Editing a nanobody against a bacterial VOC family protein

The target, a bacterial VOC family protein: MPDSICHINIPSRSLTESQDFYGSLFGWSFVPNTDSYLLFNDGEHGLGGGFTTGREPSPQAGPVIFVKVEDLEARLAMVRQLGGKVLTERLHIGAEDTGFGWWASFEDPHGNHVGLFSTNQRRGN

The starting nanobody: EVQLVESGGGVVQPGGSLRLSCVASRITYKLYLMAWYRQTPGNQRDWLATITYKGRTFYADSVKGRFTVSRDNAKNTVYLQMNSLRPEDTALYYCRDEQRGYWGQGTLVTVSS

The two are predicted to dock like this:
């Protein structure tokens, strides 16, 4: 078995606010750990991770995680309603003629840069 | 393993109402983040509404004001109340568990005079 990613930490200025945002946006579930660390589960086969108050959010530095979703535009609309900021609306992955899929990105309320991925084409007509 | 089962579809005249239901096949399967979509022939599924486990709701502009998503946690069920139906609402309606990625099989709504 190759070595693999097993856990993601996301900086948080408020564990309660992070829980509300990510729980509402993606349906993640949460397990309290300490006053400065909140565990999250991103589905039965998800990687999992935690929110930590021990690191500052940075929109322009560090790795960016991508969350796979069914409908990019639906999630971006929810991001706006939940107090996040849309950074990049739908773009094709790679050259436009490759057909690999689409991505978008947003900033959560604490300033973390997060990506979205989908294989589904835009709806809206 | 777990199946989502939609019901409540049918034939209705323009201006009419229908209430769709979505229930999980297992009583212990919690509906954390649930959404309604619809599909017309030849098109991908369109998002309509989402409801969180705490009951916060989100709507596509195309249905805001006419459709209401709700839930009854005691019955482990999510609903879509559709009012002021139009012929353009004719579609196969699906619920989706957005946390786990499971789709129901769909329930047909036909709006015709």
């Amino acid at each position: 078995m190759p070595d693999s990613i097993c856990h993601i930490n996301i900086p948080s200025r408020s564990l309660t606010e992070s829980q509300d945002f990510y729980g509402s946006l993606f349906g993640w579930s949460f397990v309290p750990n300490t006053d400065s660390y909140l565990l999250f589960n991103d589905g039965e086969h998800g990687l999992g991770g935690g929110f930590t108050t021990g690191r500052e959010p940075s929109p322009q530095a560090g790795p960016v995680i991508f969350v796979k979703v069914e409908d990019l535009e639906a999630r971006l609309a929810m991001v706006r309603q939940l107090g996040g900021k849309v950074l990049t609306e739908r773009l094709h992955i790679g050259a436009e003629d490759t057909g690999f899929g689409w991505w978008a990105s947003f900033e959560d309320p604490h300033g973390n840069h997060v990506g979205l991925f989908s294989t589904n084409q835009r709806r809206g007509n | 393993e777990v199946q989502l089962v939609e019901s409540g579809g049918g034939v209705v005249q323009p201006g009419g109402s229908l209430r769709l239901s979505c229930v999980a096949s297992r009583i212990t399967y919690k509906l954390y983040l649930m959404a309604w979509y619809r599909q017309t022939p030849g098109n991908q599924r369109d998002w309509l509404a989402t409801i969180t486990y705490k009951g916060r709701t989100f709507y596509a502009d195309s249905v805001k004001g006419r459709f209401t998503v709700s839930r009854d946690n005691a019955k482990n069920t999510v609903y879509l109340q559709m009012n002021s139906l139009r012929p353009e609402d004719t579609a196969l309606y699906y619920c989706r568990d957005e946390q786990r990625g499971y789709w129901g099989q769909g329930t047909l709504v036909t709006v015709s005079s």

Residues are numbered sequentially along each chain, not by an antibody scheme. All the structures and binding outcomes here came from computation, and none was measured.

The site spanned a helical stretch of the target around S24 and F26, a helix running from A74 to L82, and loops carrying G27, E70 and R123. At the start, the nanobody's CDR2 lay against target S24, M78, Q81 and L82, while CDR1 met F26 and G27. CDR3 reached G27, E70 and R75, and framework residues touched E70, A74 and the tail. Each mutant was built on the running best and compared with it.

Mutant 1. T50->A/R56->L/F58->G, all in CDR2, decreased predicted affinity. Binder T50 had rested on target M78, R56 had formed a salt bridge with D20, and F58 had covered M78, Q81 and L82. The mutant could not be placed reliably, so its contacts were unknown. Stripping side chains from a largely hydrophobic patch was a plausible cause.

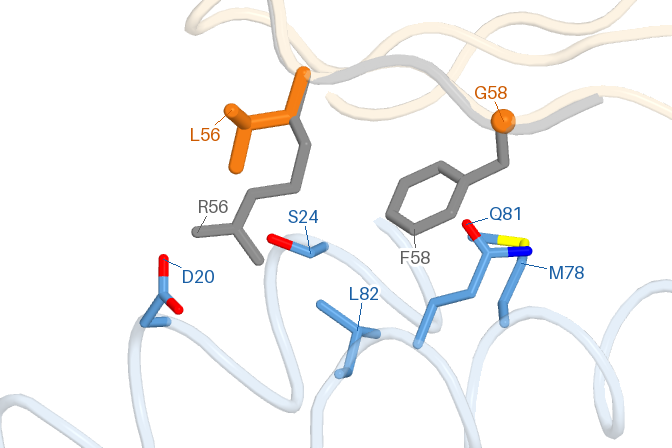
F58->G and R56->L overlaid on the earlier pose near target D20, M78, Q81 and L82, with old side chains gray, new ones orange and target residues blue. The close-ups each come from a single predicted structure, whose polar contacts are dashed; the text counts only contacts that most of the models share.

Mutant 2. For R56->Q/F58->M/Y102->F, the predicted effect was negative, and no dependable pose emerged. Glutamine lacked the charge that had paired with target D20, and methionine, though hydrophobic, lacked the flat ring of binder F58. Y102 in CDR3 had only grazed target E44, making the CDR2 edits the likelier cause.

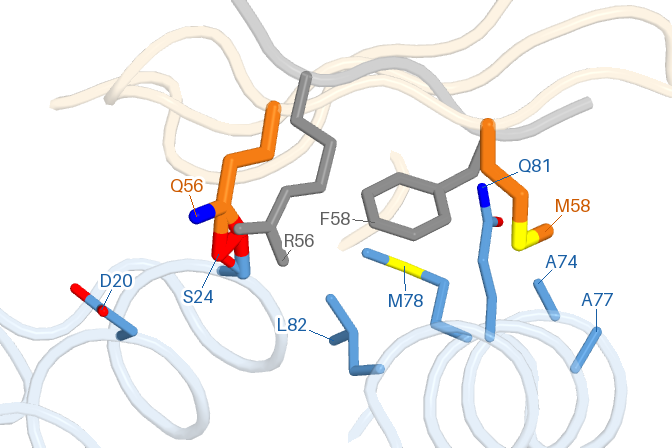
F58->M and R56->Q with target D20, M78, Q81 and L82.

Mutant 3. The CDR3 pair E98->Q/Y102->H lowered predicted affinity. Binder E98 had made a salt bridge with target R75, and glutamine kept the shape without the charge. That loss may have mattered more than the marginal contact at 102, but an uncertain pose left the question open.

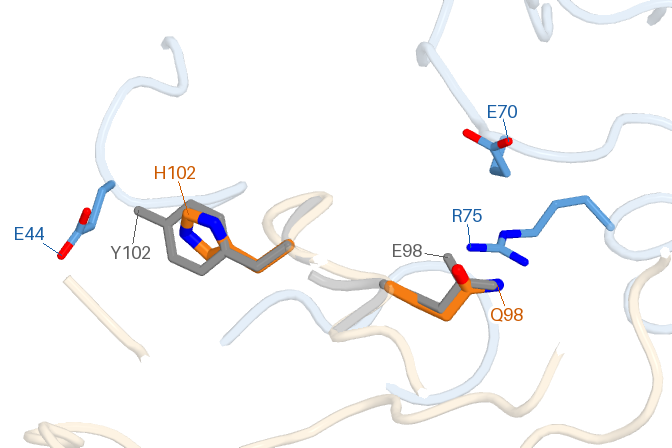
E98->Q and Y102->H overlaid on the earlier pose, with target E44, E70 and R75.

Mutant 4. Predicted affinity fell with T57->S/F58->E in CDR2. Binder T57 had merely brushed target Q81, whereas F58 had sat on M78 and L82 as well. The new complex was uncertain, but a carboxylate would be costly to bury against those nonpolar side chains.

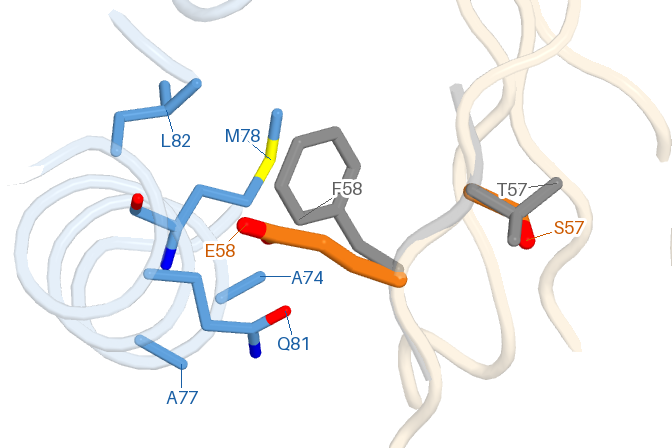
F58->E and T57->S overlaid on the earlier pose, with target M78, Q81 and L82.

Mutant 5. T50->L alone had a negative predicted effect. Threonine had fitted against target M78, and leucine left the binder without a convincing pose. Extra hydrophobic bulk might seem to suit a methionine, but there was perhaps room only for a small side chain.

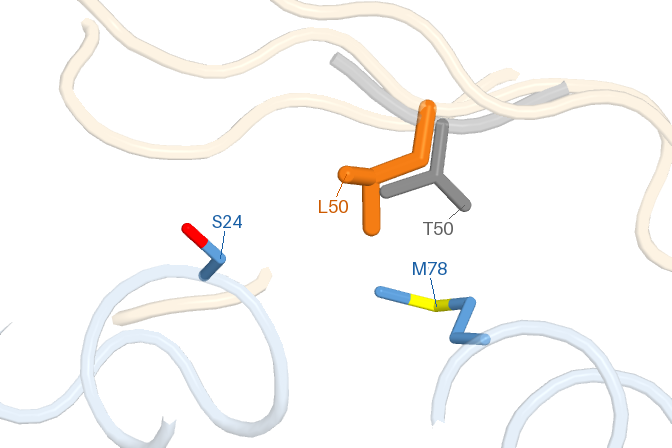
T50->L with target S24 and M78.

Mutant 6. R56->K increased predicted affinity and became the running best. Arginine had paired with target D20, while lysine gave up that salt bridge and lay against L82. Exposed salt bridges often contribute little, and lysine's slim, flexible chain may have suited the edge of the hydrophobic patch better.

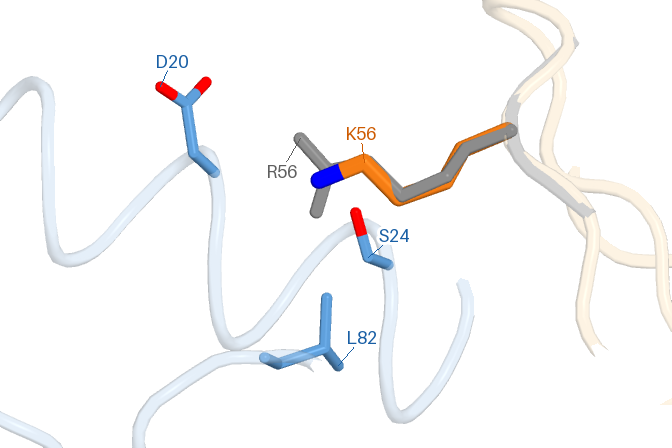
R56->K with target D20, S24 and L82.

Mutant 7. With T50->I/T52->Q/Q99->N, predicted affinity decreased sharply. The two binder threonines had touched target M78 and S24, and Q99 in CDR3 had hydrogen-bonded to the backbone of G27. No trustworthy pose remained. Larger CDR2 side chains may have crowded the interface, and the shorter asparagine may have fallen short of its partner.

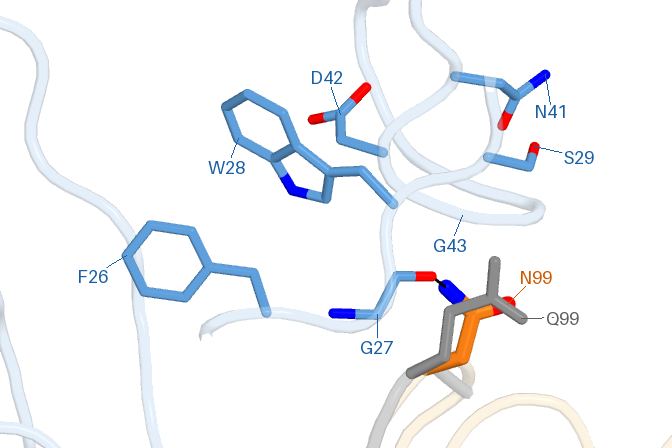
Q99->N with target F26, G27, W28 and S29.

Mutant 8. R100->H, in CDR3, had a negative predicted effect. The arginine had held no lasting contact with the target, and the mutant's placement was uncertain, so the contacts did not explain the result.

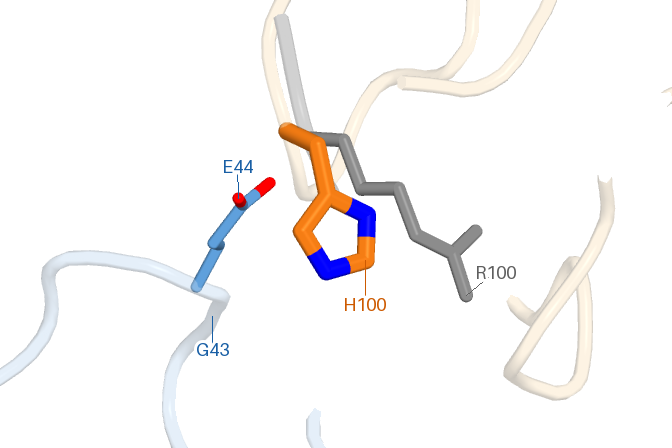
R100->H overlaid on the earlier pose, with target G43 and E44.

Mutant 9. Y32->A/Y59->F/R96->Y produced a large increase in predicted affinity, and all three edits were carried forward. In CDR3, R96 had formed a salt bridge with target E70 but also sat near the like-charged R75. Tyrosine lay against E70 and hydrogen-bonded to it without bringing a charge. In CDR2, F59 gained a backbone hydrogen bond to target Q81, and framework W47 picked up M78. CDR1 position 32 stayed peripheral. This mutant alone could not divide the credit.

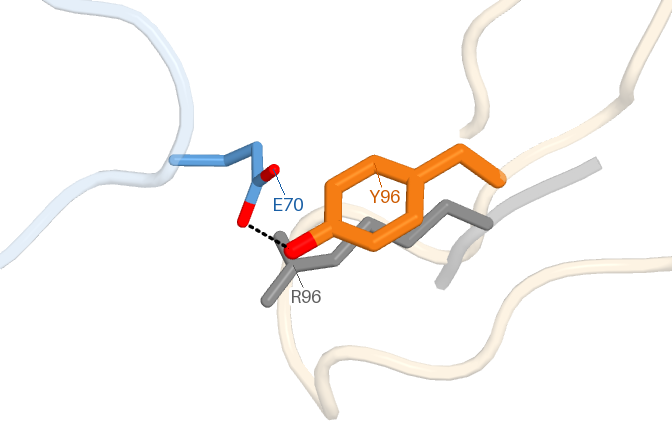
R96->Y with target E70.

Mutant 10. The reversion Y96->R decreased predicted affinity. The salt bridge to target E70 returned, along with some packing elsewhere, but binder W47 lost M78, and F59 and Q44 lost their hydrogen bonds to Q81 and R123. Tyrosine was therefore preferred in this background, perhaps because a long, charged side chain here changed how the whole binder sat.

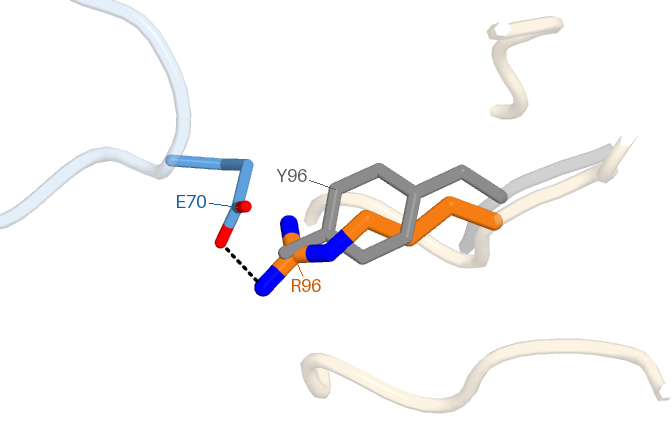
Y96->R with target E70.

Mutant 11. The predicted effect of F58->Y/Y96->F/E98->T was strongly negative, with no reliable pose. The edits added a hydroxyl to the ring lying on target S24, M78, Q81 and L82, removed the hydroxyl that could bond to E70, and took away the charge paired with R75. Their separate costs could not be told apart.

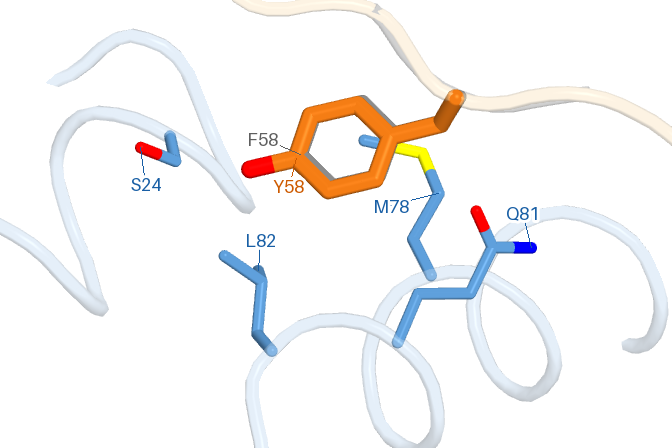
F58->Y overlaid on the earlier pose, with target S24, M78, Q81 and L82.

Mutant 12. K56->M/F58->Q/R100->N brought a steep drop in predicted affinity. In the running best, binder K56 lightly touched target S24 and L82, and R100 had acquired a salt bridge with target E44. The new pose was unresolved, but losing that charge and putting a polar amide in place of the F58 ring could both have hurt.

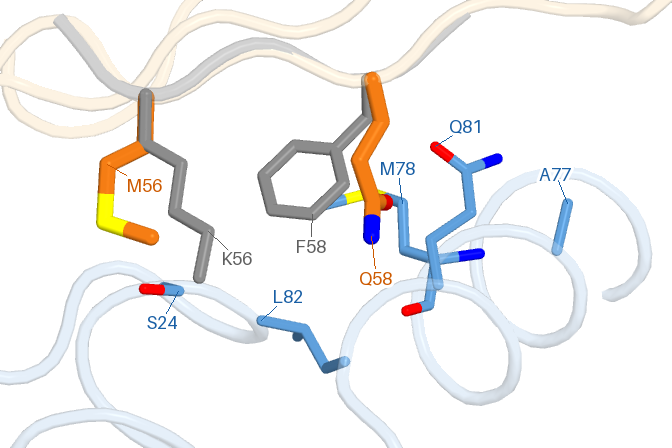
F58->Q and K56->M overlaid on the earlier pose, with target S24, M78, Q81 and L82.

Mutant 13. For K56->Y/F59->V, predicted affinity decreased greatly. Neither new residue held a contact, so the light touch on target S24 and L82 and the backbone bond to Q81 were gone. Binder W47 also came off A77 and M78, and Q44 lost its bond to R123. New packing on target E70 and Q121 apparently did not make up for a looser hold on the helix.

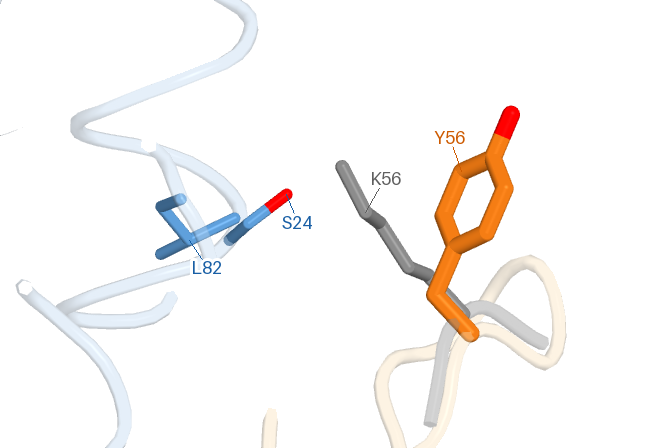
K56->Y with target S24 and L82.

Mutant 14. F58->W/Y96->F had a large negative predicted effect and gave no credible pose. Tryptophan may have been too big for the space by target M78, Q81 and L82, while phenylalanine at 96 could not hydrogen-bond to E70. Neither edit was tested alone.

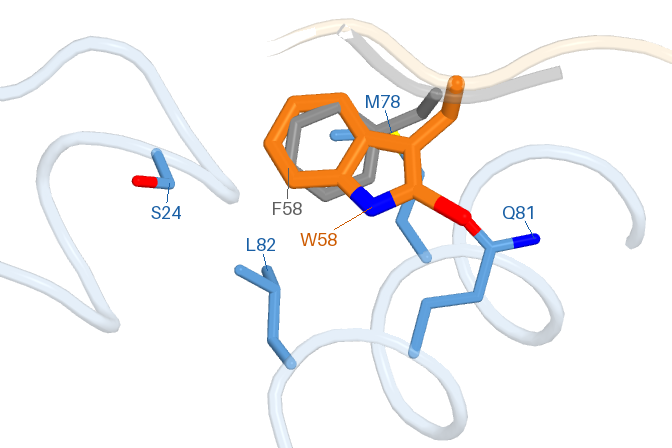
F58->W with target S24, M78, Q81 and L82.

Mutant 15. Predicted affinity went down with the reversion F59->Y. One added hydroxyl was enough to lose the bond between the binder's backbone and target Q81. Since that bond did not involve the side chain, phenylalanine probably acted indirectly, by positioning this stretch of CDR2.

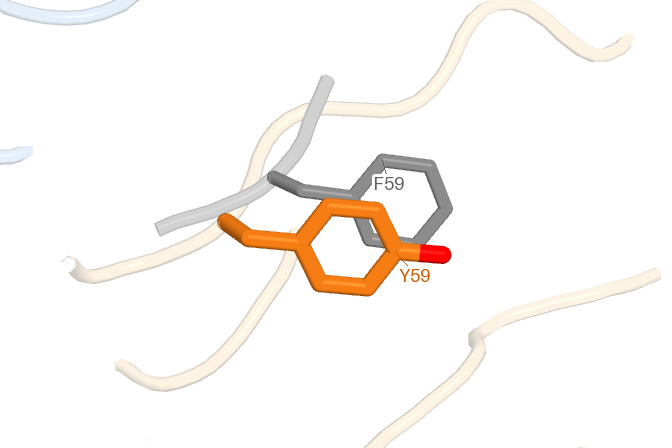
F59->Y, with no target residue near enough to draw.

Mutant 16. L33->G/R100->Q decreased predicted affinity. Binder L33 in CDR1 had covered target F26 and G27, and R100 had paired with target E44, but neither replacement kept a contact. The binder shifted, gaining hydrogen bonds to D71 and G124 while its W103 left E70. Those bonds seemingly did not repay the lost packing and charge pair.

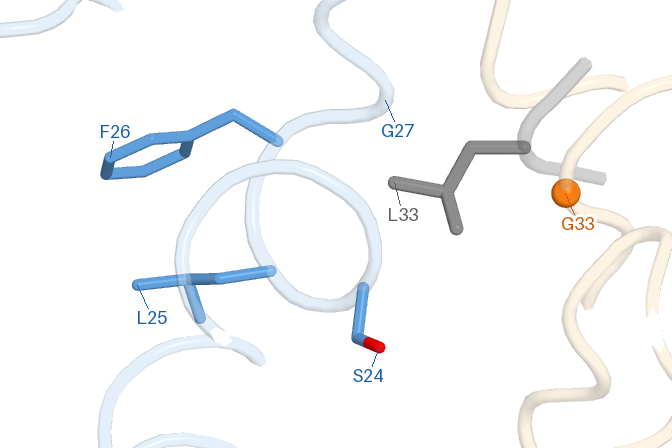
L33->G with target S24, L25, F26 and G27.

Mutant 17. F58->I/F59->L reduced predicted affinity by a wide margin. Both positions stayed hydrophobic, yet the binder could no longer be placed with confidence. Branched side chains may have reproduced neither the broad face laid on target M78 and L82 nor the backbone geometry needed to reach Q81.

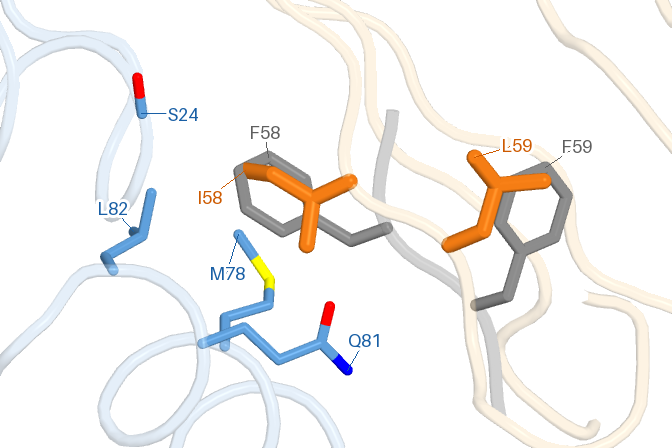
F58->I and F59->L with target S24, M78, Q81 and L82.

Mutant 18. The predicted effect of K54->N/Y96->G was positive, and this became the running best. CDR2 position 54 had no steady contact before or after, and glycine gave up target E70 altogether. Elsewhere, binder Y37 gained a hydrogen bond to D71 and Q99 one to the backbone of F26. Against that, contacts of L33 with G27, W47 with M78 and Q44 with the R123 backbone were lost, and E98 neared the like-charged D71. Removing bulk at 96 may have let the binder resettle, though the edits were not separated.

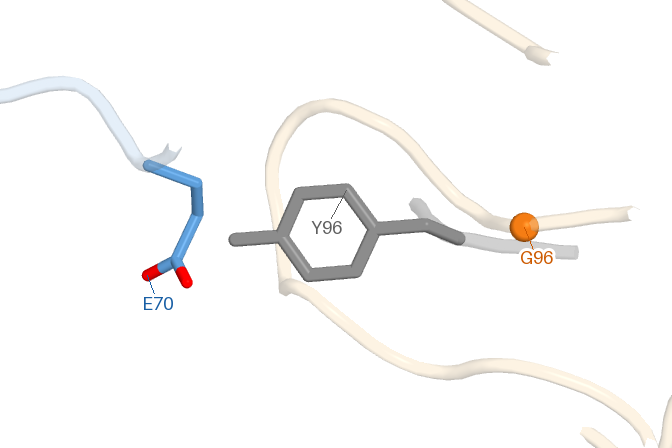
Y96->G with target E70.

Mutant 19. A32->V/F58->Y/F59->L had a strongly negative predicted effect, again without a dependable pose. Binder A32 had scarcely reached target G27, so the likelier trouble lay in CDR2, where both the ring on M78, Q81 and L82 and the residue bonded to Q81 changed.

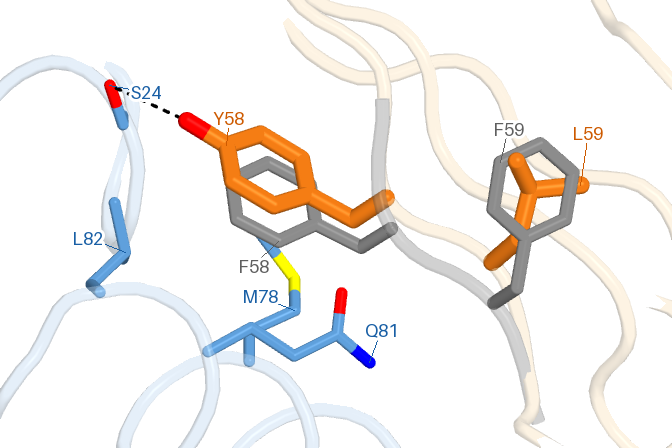
F58->Y and F59->L with target S24, M78, Q81 and L82.

The overall best was mutant 18, which differed from the start by Y32->A/K54->N/R56->K/Y59->F/R96->G. Its predicted affinity was much higher, and its interface was modelled with confidence.

The final sequence: EVQLVESGGGVVQPGGSLRLSCVASRITYKLALMAWYRQTPGNQRDWLATITYNGKTFFADSVKGRFTVSRDNAKNTVYLQMNSLRPEDTALYYCGDEQRGYWGQGTLVTVSS

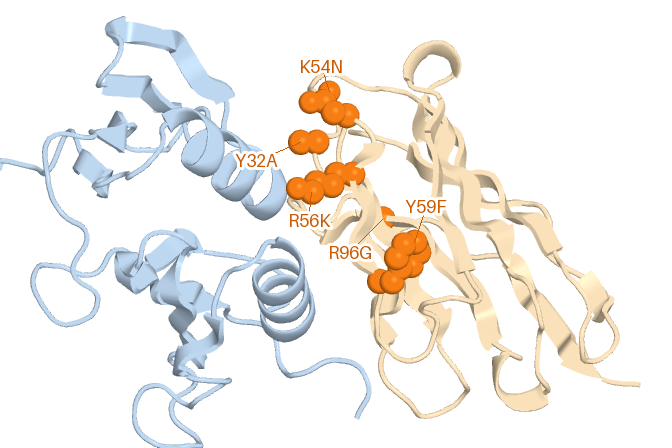
The final complex, with the target pale blue, the binder pale orange and side chains that differ from the start as orange spheres.

For this target, the predictions favored a close, mostly hydrophobic fit along the helix from A74 to L82. Binder F58 covered M78, Q81 and L82, flanked by W47 on A74 and A77, T50 on M78 and K56 on L82. Every mutant that replaced F58 fared worse, although each carried other edits too. Single edits favored threonine over leucine at 50, lysine over arginine at 56, phenylalanine over tyrosine at 59, and arginine over histidine at 100.

Around that core, the favored design kept a hydrophobic L33 on target F26, a small T52 on S24 and an acidic E98 opposite R75. Binder Q99 and Y37 supplied hydrogen bonds to the F26 backbone and D71, while Q44 and the R45 backbone held the tail at R123 and G124. Position 96 did not need to contact target E70, since tyrosine outdid arginine and the best design carried glycine.

The predictions argued against added bulk at binder position 50 and, less directly, against replacing the F58 ring, trimming L33 or neutralizing E98. They also gave no reason to keep a salt bridge for its own sake, as those to target D20 and E70 were both given up on the way to higher predicted affinity.